Interviewer: The target is an ATP-binding protein from Rhodospirillales, possibly just one domain of it, with this sequence: MVPSPTRVAALQGLGVPADRLDRLSAALRLPPRRPGSPAGEEFGASVLLLVGDAAAVEAPEFWQRPYGAWIEIAGLSDARIVEAAHRAARADLFACVTTVTANRLHLAGRILTGLAALHPMPEAQRDDMELALHEAISNAVVHGNLQVEGMKGLSVEALERFSHDLAARMADPTFADRRIEVAAWLESACAVVEVADEGTGFARPERIDYGASGRGLDLIAAIVEELQLLDGGRRIRMRFPL

The starting design is a 66-residue minibinder: SDDRLSREEEIFILRYFLGEVKKYERILEIFGPSGDLSDDEVKDIKKFKDRLEDFIDRRIKELLNQ

In silico complex, binder last:
Amino acid sequence: MVPSPTRVAALQGLGVPADRLDRLSAALRLPPRRPGSPAGEEFGASVLLLVGDAAAVEAPEFWQRPYGAWIEIAGLSDARIVEAAHRAARADLFACVTTVTANRLHLAGRILTGLAALHPMPEAQRDDMELALHEAISNAVVHGNLQVEGMKGLSVEALERFSHDLAARMADPTFADRRIEVAAWLESACAVVEVADEGTGFARPERIDYGASGRGLDLIAAIVEELQLLDGGRRIRMRFPL
Amino acid sequence: SDDRLSREEEIFILRYFLGEVKKYERILEIFGPSGDLSDDEVKDIKKFKDRLEDFIDRRIKELLNQ
Repeated sequence: MVPSPTRVAALQGLGVPADRLDRLSAALRLPPRRPGSPAGEEFGASVLLLVGDAAAVEAPEFWQRPYGAWIEIAGLSDARIVEAAHRAARADLFACVTTVTANRLHLAGRILTGLAALHPMPEAQRDDMELALHEAISNAVVHGNLQVEGMKGLSVEALERFSHDLAARMADPTFADRRIEVAAWLESACAVVEVADEGTGFARPERIDYGASGRGLDLIAAIVEELQLLDGGRRIRMRFPL
Repeated sequence: SDDRLSREEEIFILRYFLGEVKKYERILEIFGPSGDLSDDEVKDIKKFKDRLEDFIDRRIKELLNQ
């Protein structure tokens, strides 16, 4: 049986203007979180944190109960935030952040900490799951949102070109403001984690092998029970045995 | 002109390369003993990892000299 998605029961803003938070609270039909509120006290109920201050969200307290969903709002219309919140309501954990924020957070570790709180697991298993998720997020960042080709060799010149290409894309809001979306939920004997980007999508690049770098999907496949590429390559779904 | 990266850009890139090193270490651990990697592939992965480590070390030294 597939576990029900986490029900988002309340809304909180971090660096969000009060009038905007009120409009979003009304549009989502979610009460604002209040001290002592029962929201997020039950398994499957959580607080949705709207993130206006991406630096402040790095604090560990925002990545534990009662928070179960995180949406970075800079550059998003209210309509786009509402759409993301509806997707968040279907998951046990949900993050929708910019490419820059995903990297600052070490988002794979944050999501795995949340999953471990819902279903404890051995440290070695967590480490492998974190590595697989980190690889998926890195692919979504570099090849998805930033549309940077992988490293094309081992020379200093090749590594310098890759570094400058990456930095140039990070400096361009057209690419840098794109979202990384991570959704996770528990099923019977597994955890399901999806990573989505806003790039152009690409079928698995089975014929482009940059030496060792072409082994990333093989590593993920060795760790997970099942691996699916969805939405034209813009979404990867991983099933982790528990 | 000078294409110098900002400190934040440098840290982002360093984090990416450190993650790649850890990925290749794990690939060697999983696929090395299983025989899924040829001797040449193992050598190539180790060479790639060593080159990344050298590149990371150089950029960290540059960052610390700012």

What does the site look like?

Designer: It is mostly helical, mixing hydrophobic patches with charged residues. Binder helix 1 runs along it, placing F12, Y16 and F17 among the target's L146, M151, F162 and L166, and I27 against its R215 and L219. Binder helix 2 covers the target's L154 and L159. Throughout, positions up to 66 are the binder's and higher ones are the target's. All structures and binding effects here are computed, and none is measured.

Interviewer: The starting design is our reference. What happens with I to E at position 13 and I to R at position 45?

Designer: The pair is predicted to be strongly deleterious. In the reference, I13 on helix 1 rests against target S163, and I45 on helix 2 against A212. With both charged, the binder can no longer be placed reliably. Burying a charge is a plausible cost, but either substitution could be responsible.

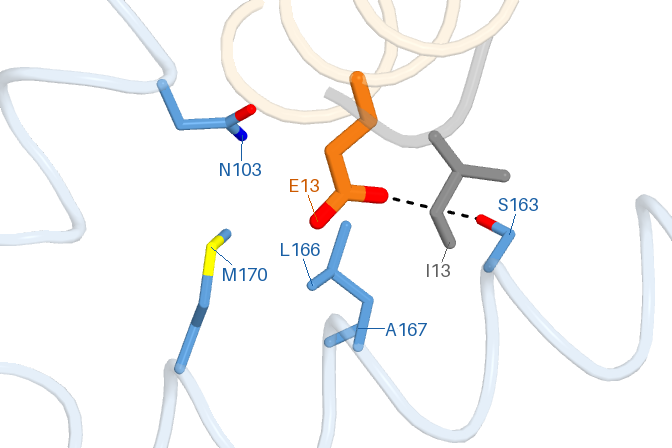
I to E at binder position 13 near target S163, L166 and A167, with the old side chain gray, the new one orange and target residues blue. Throughout, dashed lines are the polar contacts of just the one model drawn; the discussion ignores those that don't recur across predictions.

Interviewer: What about L to K at position 5 with F to M at position 55?

Designer: That is predicted to be neutral, so the reference stays. In the opening loop, K5 gives up leucine's contact with target A167. On helix 2, M55 keeps L159 but loses E160, while binder F48 also reaches L159. The lost contacts seem dispensable, or are offset.

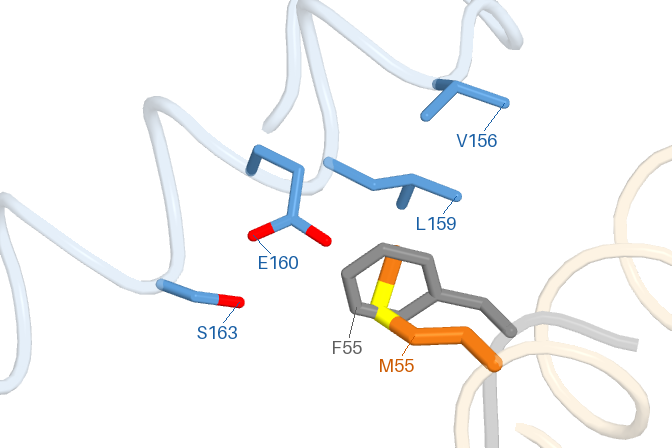
F to M at binder position 55, with target V156, L159, E160 and S163.

Interviewer: And F to N at position 17 with R to A at position 26, both on helix 1?

Designer: The prediction is deleterious. F17 lies against target M151 and F162, whereas the small, polar N17 finds no lasting partner. A26 retains L219 but loses arginine's salt bridge to D128 and its contact with L131. Hydrophobic burial and a charge pair go together, so I cannot divide the blame.

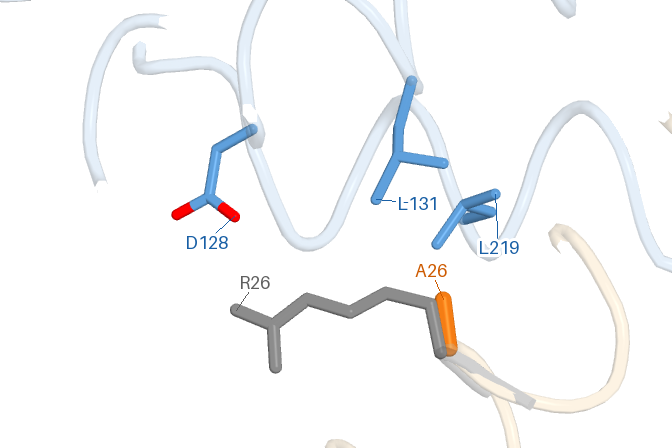
R to A at binder position 26, with target D128, L131 and L219.

Interviewer: How about E to Q at position 9 and R to N at position 15?

Designer: These are predicted to be beneficial and become part of the reference. E9 simply rests on target A167; Q9 also hydrogen-bonds to its backbone and reaches M170. N15 trades arginine's contact with H106 for a hydrogen bond to N103. Amides can both donate and accept hydrogen bonds, which may suit this stretch of helix 1, though neither substitution is tested alone.

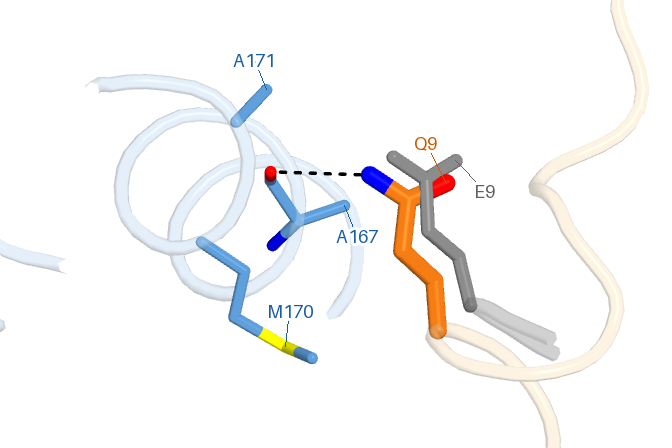
E to Q at binder position 9, with target A167, M170 and A171.

Interviewer: What does L to Q at position 52 do?

Designer: It is predicted to be neutral and is not kept. L52 on helix 2 sits against target L159, while Q52 only grazes L159 and M151. Binder K47 picks up L154. This position apparently tolerates a polar side chain.

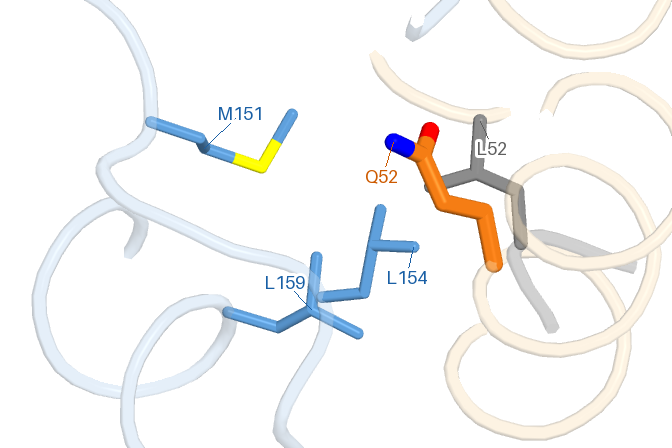
L to Q at binder position 52, with target M151, L154 and L159.

Interviewer: Next come L to F at position 5 and E to Q at position 20.

Designer: Together they are predicted to be beneficial, and both are carried forward. Leucine touches only target A167, but the F5 ring spreads across S163, H164 and A167. On helix 1, E20 sits near the target's equally negative E135, and Q20 removes that charge while brushing E135 and M151. Broader contact, less repulsion or both could explain the gain.

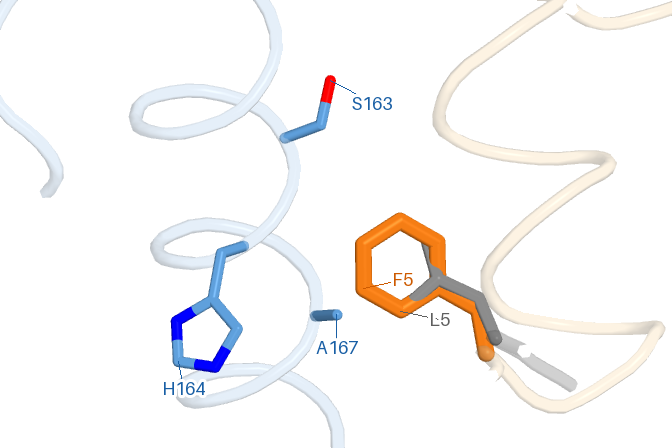
L to F at binder position 5, with target S163, H164 and A167.

Interviewer: What of K to E at position 22 with F to M at position 55?

Designer: This combination is predicted to be deleterious. E22 on helix 1 contacts target L131 more fully than lysine does, and M55 holds both L159 and E160. Elsewhere, binder R59 gains a salt bridge to E160, but N15 loses its hydrogen bond to N103. Since M55 appears in an earlier neutral pair, I suspect the new negative charge, given the target's D128 and E135 in that region. The trial does not isolate it.

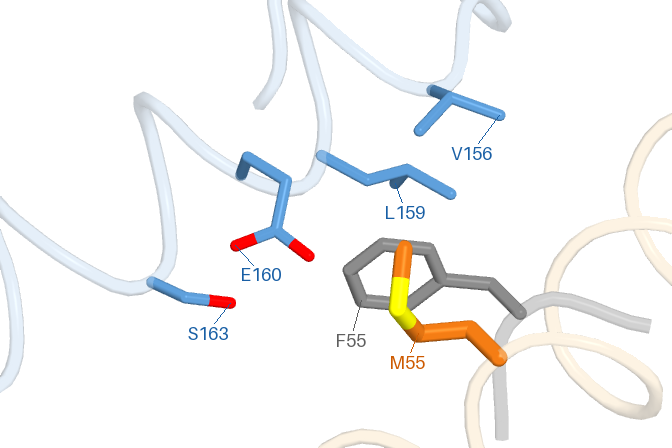
F to M at binder position 55, shown beside target V156, L159, E160 and S163.

Interviewer: And D to Y at position 3, in the opening loop?

Designer: The predicted effect is neutral, leaving the reference unchanged. D3 has no consistent partner, while Y3 leans on target H164. An extra contact so near the end of the chain may be too mobile to matter.

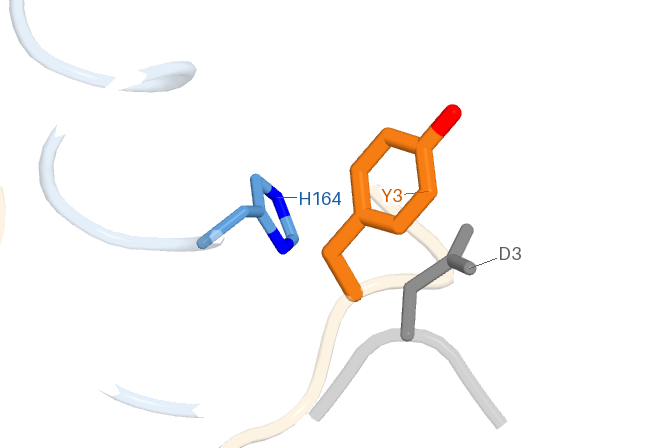
D to Y at binder position 3, with target H164.

Interviewer: How do I to Y at position 11 and F to L at position 48 fare?

Designer: They are predicted to be neutral and are not adopted. On helix 1, I11 skims target N103, whereas Y11 hydrogen-bonds to H106. On helix 2, the smaller L48 keeps L154 but loses phenylalanine's contacts with M151 and A212. The effects may cancel, or both may be small.

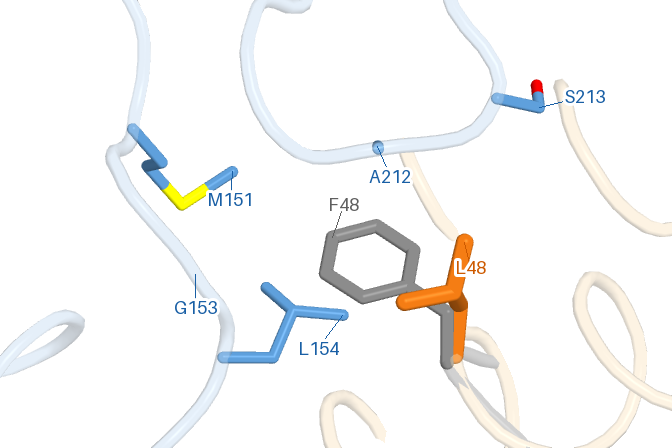
F to L at binder position 48, with target M151, G153, L154, A212 and S213.

Interviewer: What about F to Y at position 17?

Designer: It is predicted to be neutral, so F17 stays. Tyrosine keeps the ring's contacts with target M151, L159 and F162, and adds hydrogen bonds to S163 and the L159 backbone. Those bonds may only repay the cost of taking a hydroxyl out of water.

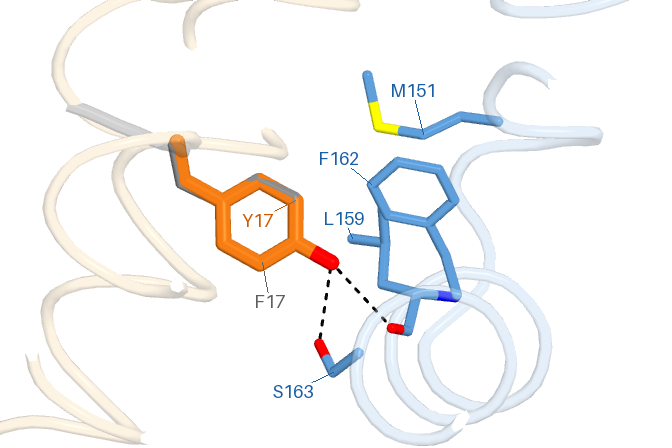
F to Y at binder position 17, with target M151, L159, F162 and S163.

Interviewer: And D to E at position 36, in the loop between the helices?

Designer: Neutral is the prediction, and the reference holds. Neither side chain engages the target consistently, and the charge is the same. Binder L52 gains target L154 and F48 loses M151, with no apparent net effect.

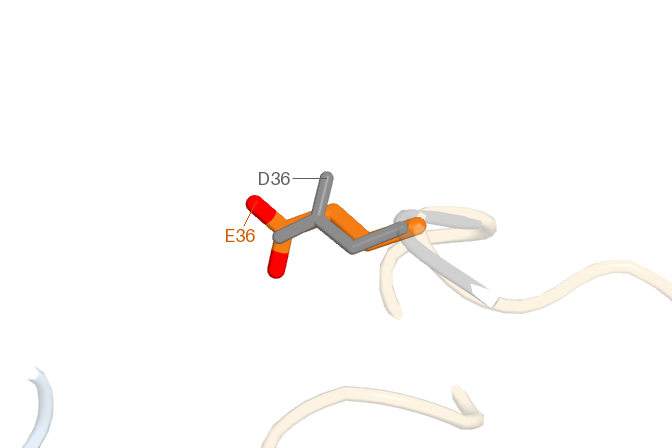
D to E at binder position 36, with no target residue close enough to draw.

Interviewer: Suppose F to Y at position 17 is combined with F to L at position 48?

Designer: That pairing is predicted to be neutral and is set aside. Y17 makes its hydrogen bonds again, and L48 contacts target L154 and A212. Both lose the contact their phenylalanines make with M151, suggesting some leeway around that target residue.

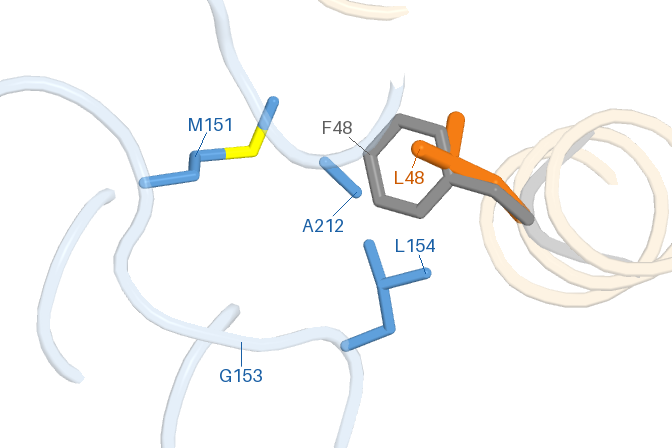
F to L at binder position 48, with target M151, G153, L154 and A212.

Interviewer: What follows from I to A at position 30, late in helix 1?

Designer: It is predicted to be deleterious. I30 lies against target A222, while A30 merely grazes D128. Binder R26 also loses L219, and I27 loses R215, although F31 gains L219. The larger side chain probably helps seat this end of the helix.

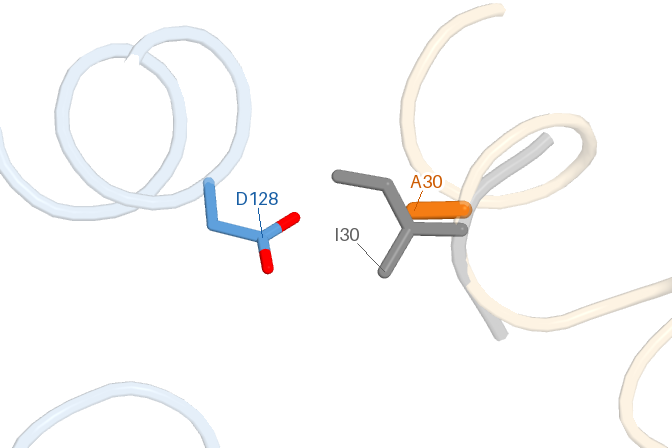
I to A at binder position 30 near target D128, with the old binder laid onto the new pose.

Interviewer: How about I to F at position 11 with I to M at position 27?

Designer: The two are predicted to be neutral, and neither is kept. F11 only brushes target N103, R104 and H106. M27 preserves isoleucine's contacts with R215 and L219, so another hydrophobic side chain seems able to do that job.

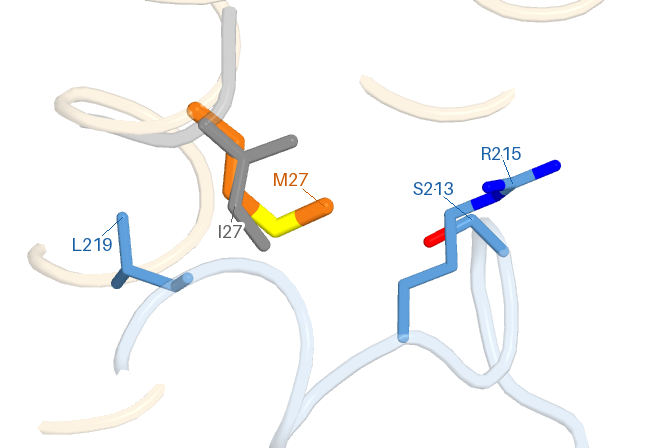
I to M at binder position 27, with target S213, R215 and L219.

Interviewer: And E to K at position 8, early in helix 1?

Designer: This reversal is predicted to be deleterious. E8 touches target V100 and forms a salt bridge with R104. K8 loses both and puts a positive charge beside the arginine. Attraction turning into repulsion is the likely reason.

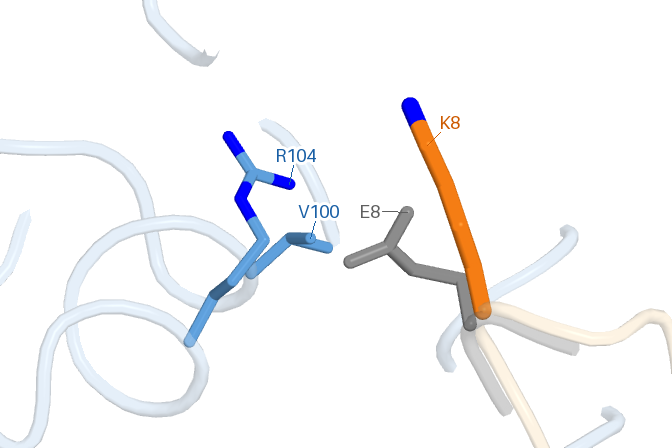
E to K at binder position 8, with target V100 and R104.

Interviewer: What does I to D at position 27 do?

Designer: It is predicted to be strongly deleterious. I27 nestles against target R215 and L219, but with aspartate no dependable binding arrangement emerges. An acid might look like a partner for R215, yet the tolerance of methionine suggests that this spot needs hydrophobic bulk.

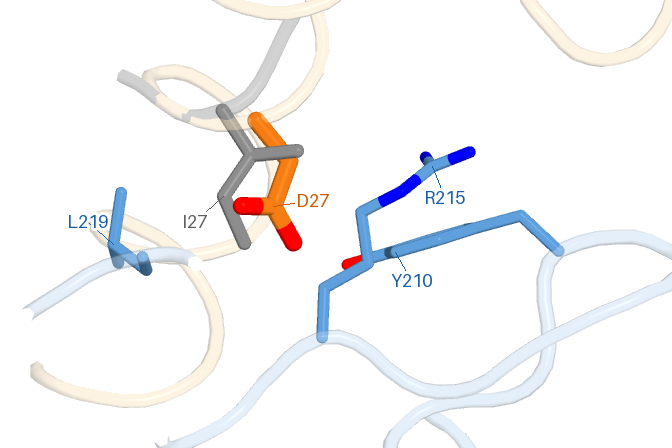
I to D at binder position 27, with target Y210, R215 and L219.

Interviewer: And G to L at position 19, midway along helix 1?

Designer: It is predicted to be beneficial and joins the reference. Glycine hardly reaches target H134, while leucine settles against it, though binder Y16 loses S138. Leucine probably fills a gap, and it also favors a helix more than glycine does.

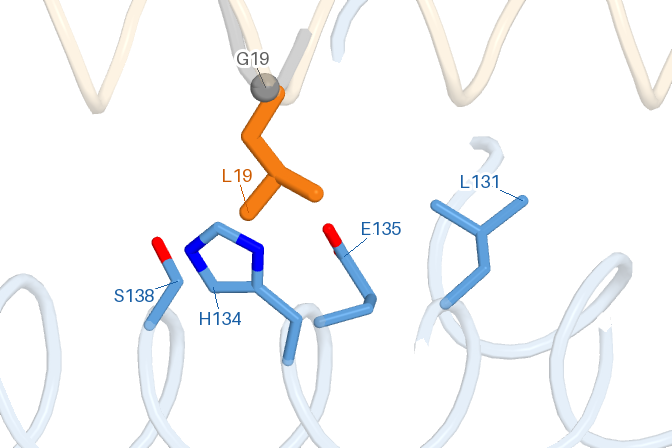
G to L at binder position 19, with target L131, H134, E135 and S138.

Interviewer: Which design comes out best overall?

Designer: The one carrying F5, Q9, N15, L19 and Q20. It is predicted to be far better than the start, with a confidently modelled interface: SDDRFSREQEIFILNYFLLQVKKYERILEIFGPSGDLSDDEVKDIKKFKDRLEDFIDRRIKELLNQ

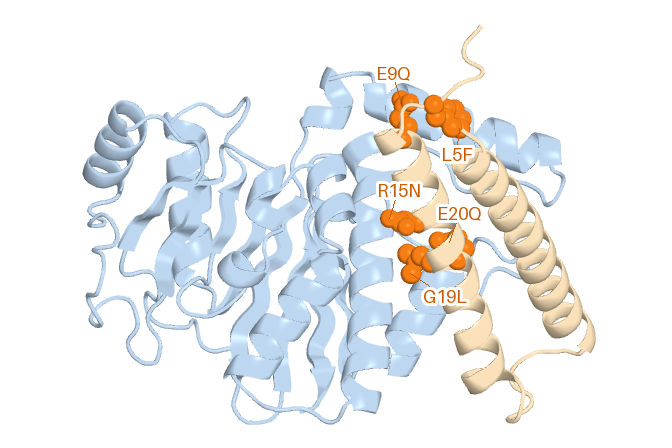
The final complex, with the target pale blue, the binder pale orange and side chains that differ from the start as orange spheres.

Interviewer: So what does this target want from a binder?

Designer: The predictions favor a hydrophobic face along helix 1. Single substitutions support leucine at 19 against target H134, hydrophobic bulk at 27 against R215 and L219, and isoleucine over alanine at 30. Binder F12, I13, Y16 and an aromatic ring at 17 fill the patch around target V142, F162 and L166, although 12 and 16 are never varied.

Around that face, they favor an acid at 8 for target R104, and keep the salt bridges from K23 to E135, R26 to D128 and E41 to R215. Phenylalanine at 5 and amides at 9, 15 and 20 are favored too, on evidence from pairs. Binder positions 3, 11, 36, 48 and 52 look more forgiving.

The predictions argue against charging hydrophobic contact positions, especially 27, shrinking side chains that seat the helix, and placing like charges together. An added contact or hydrogen bond does not by itself guarantee better predicted binding.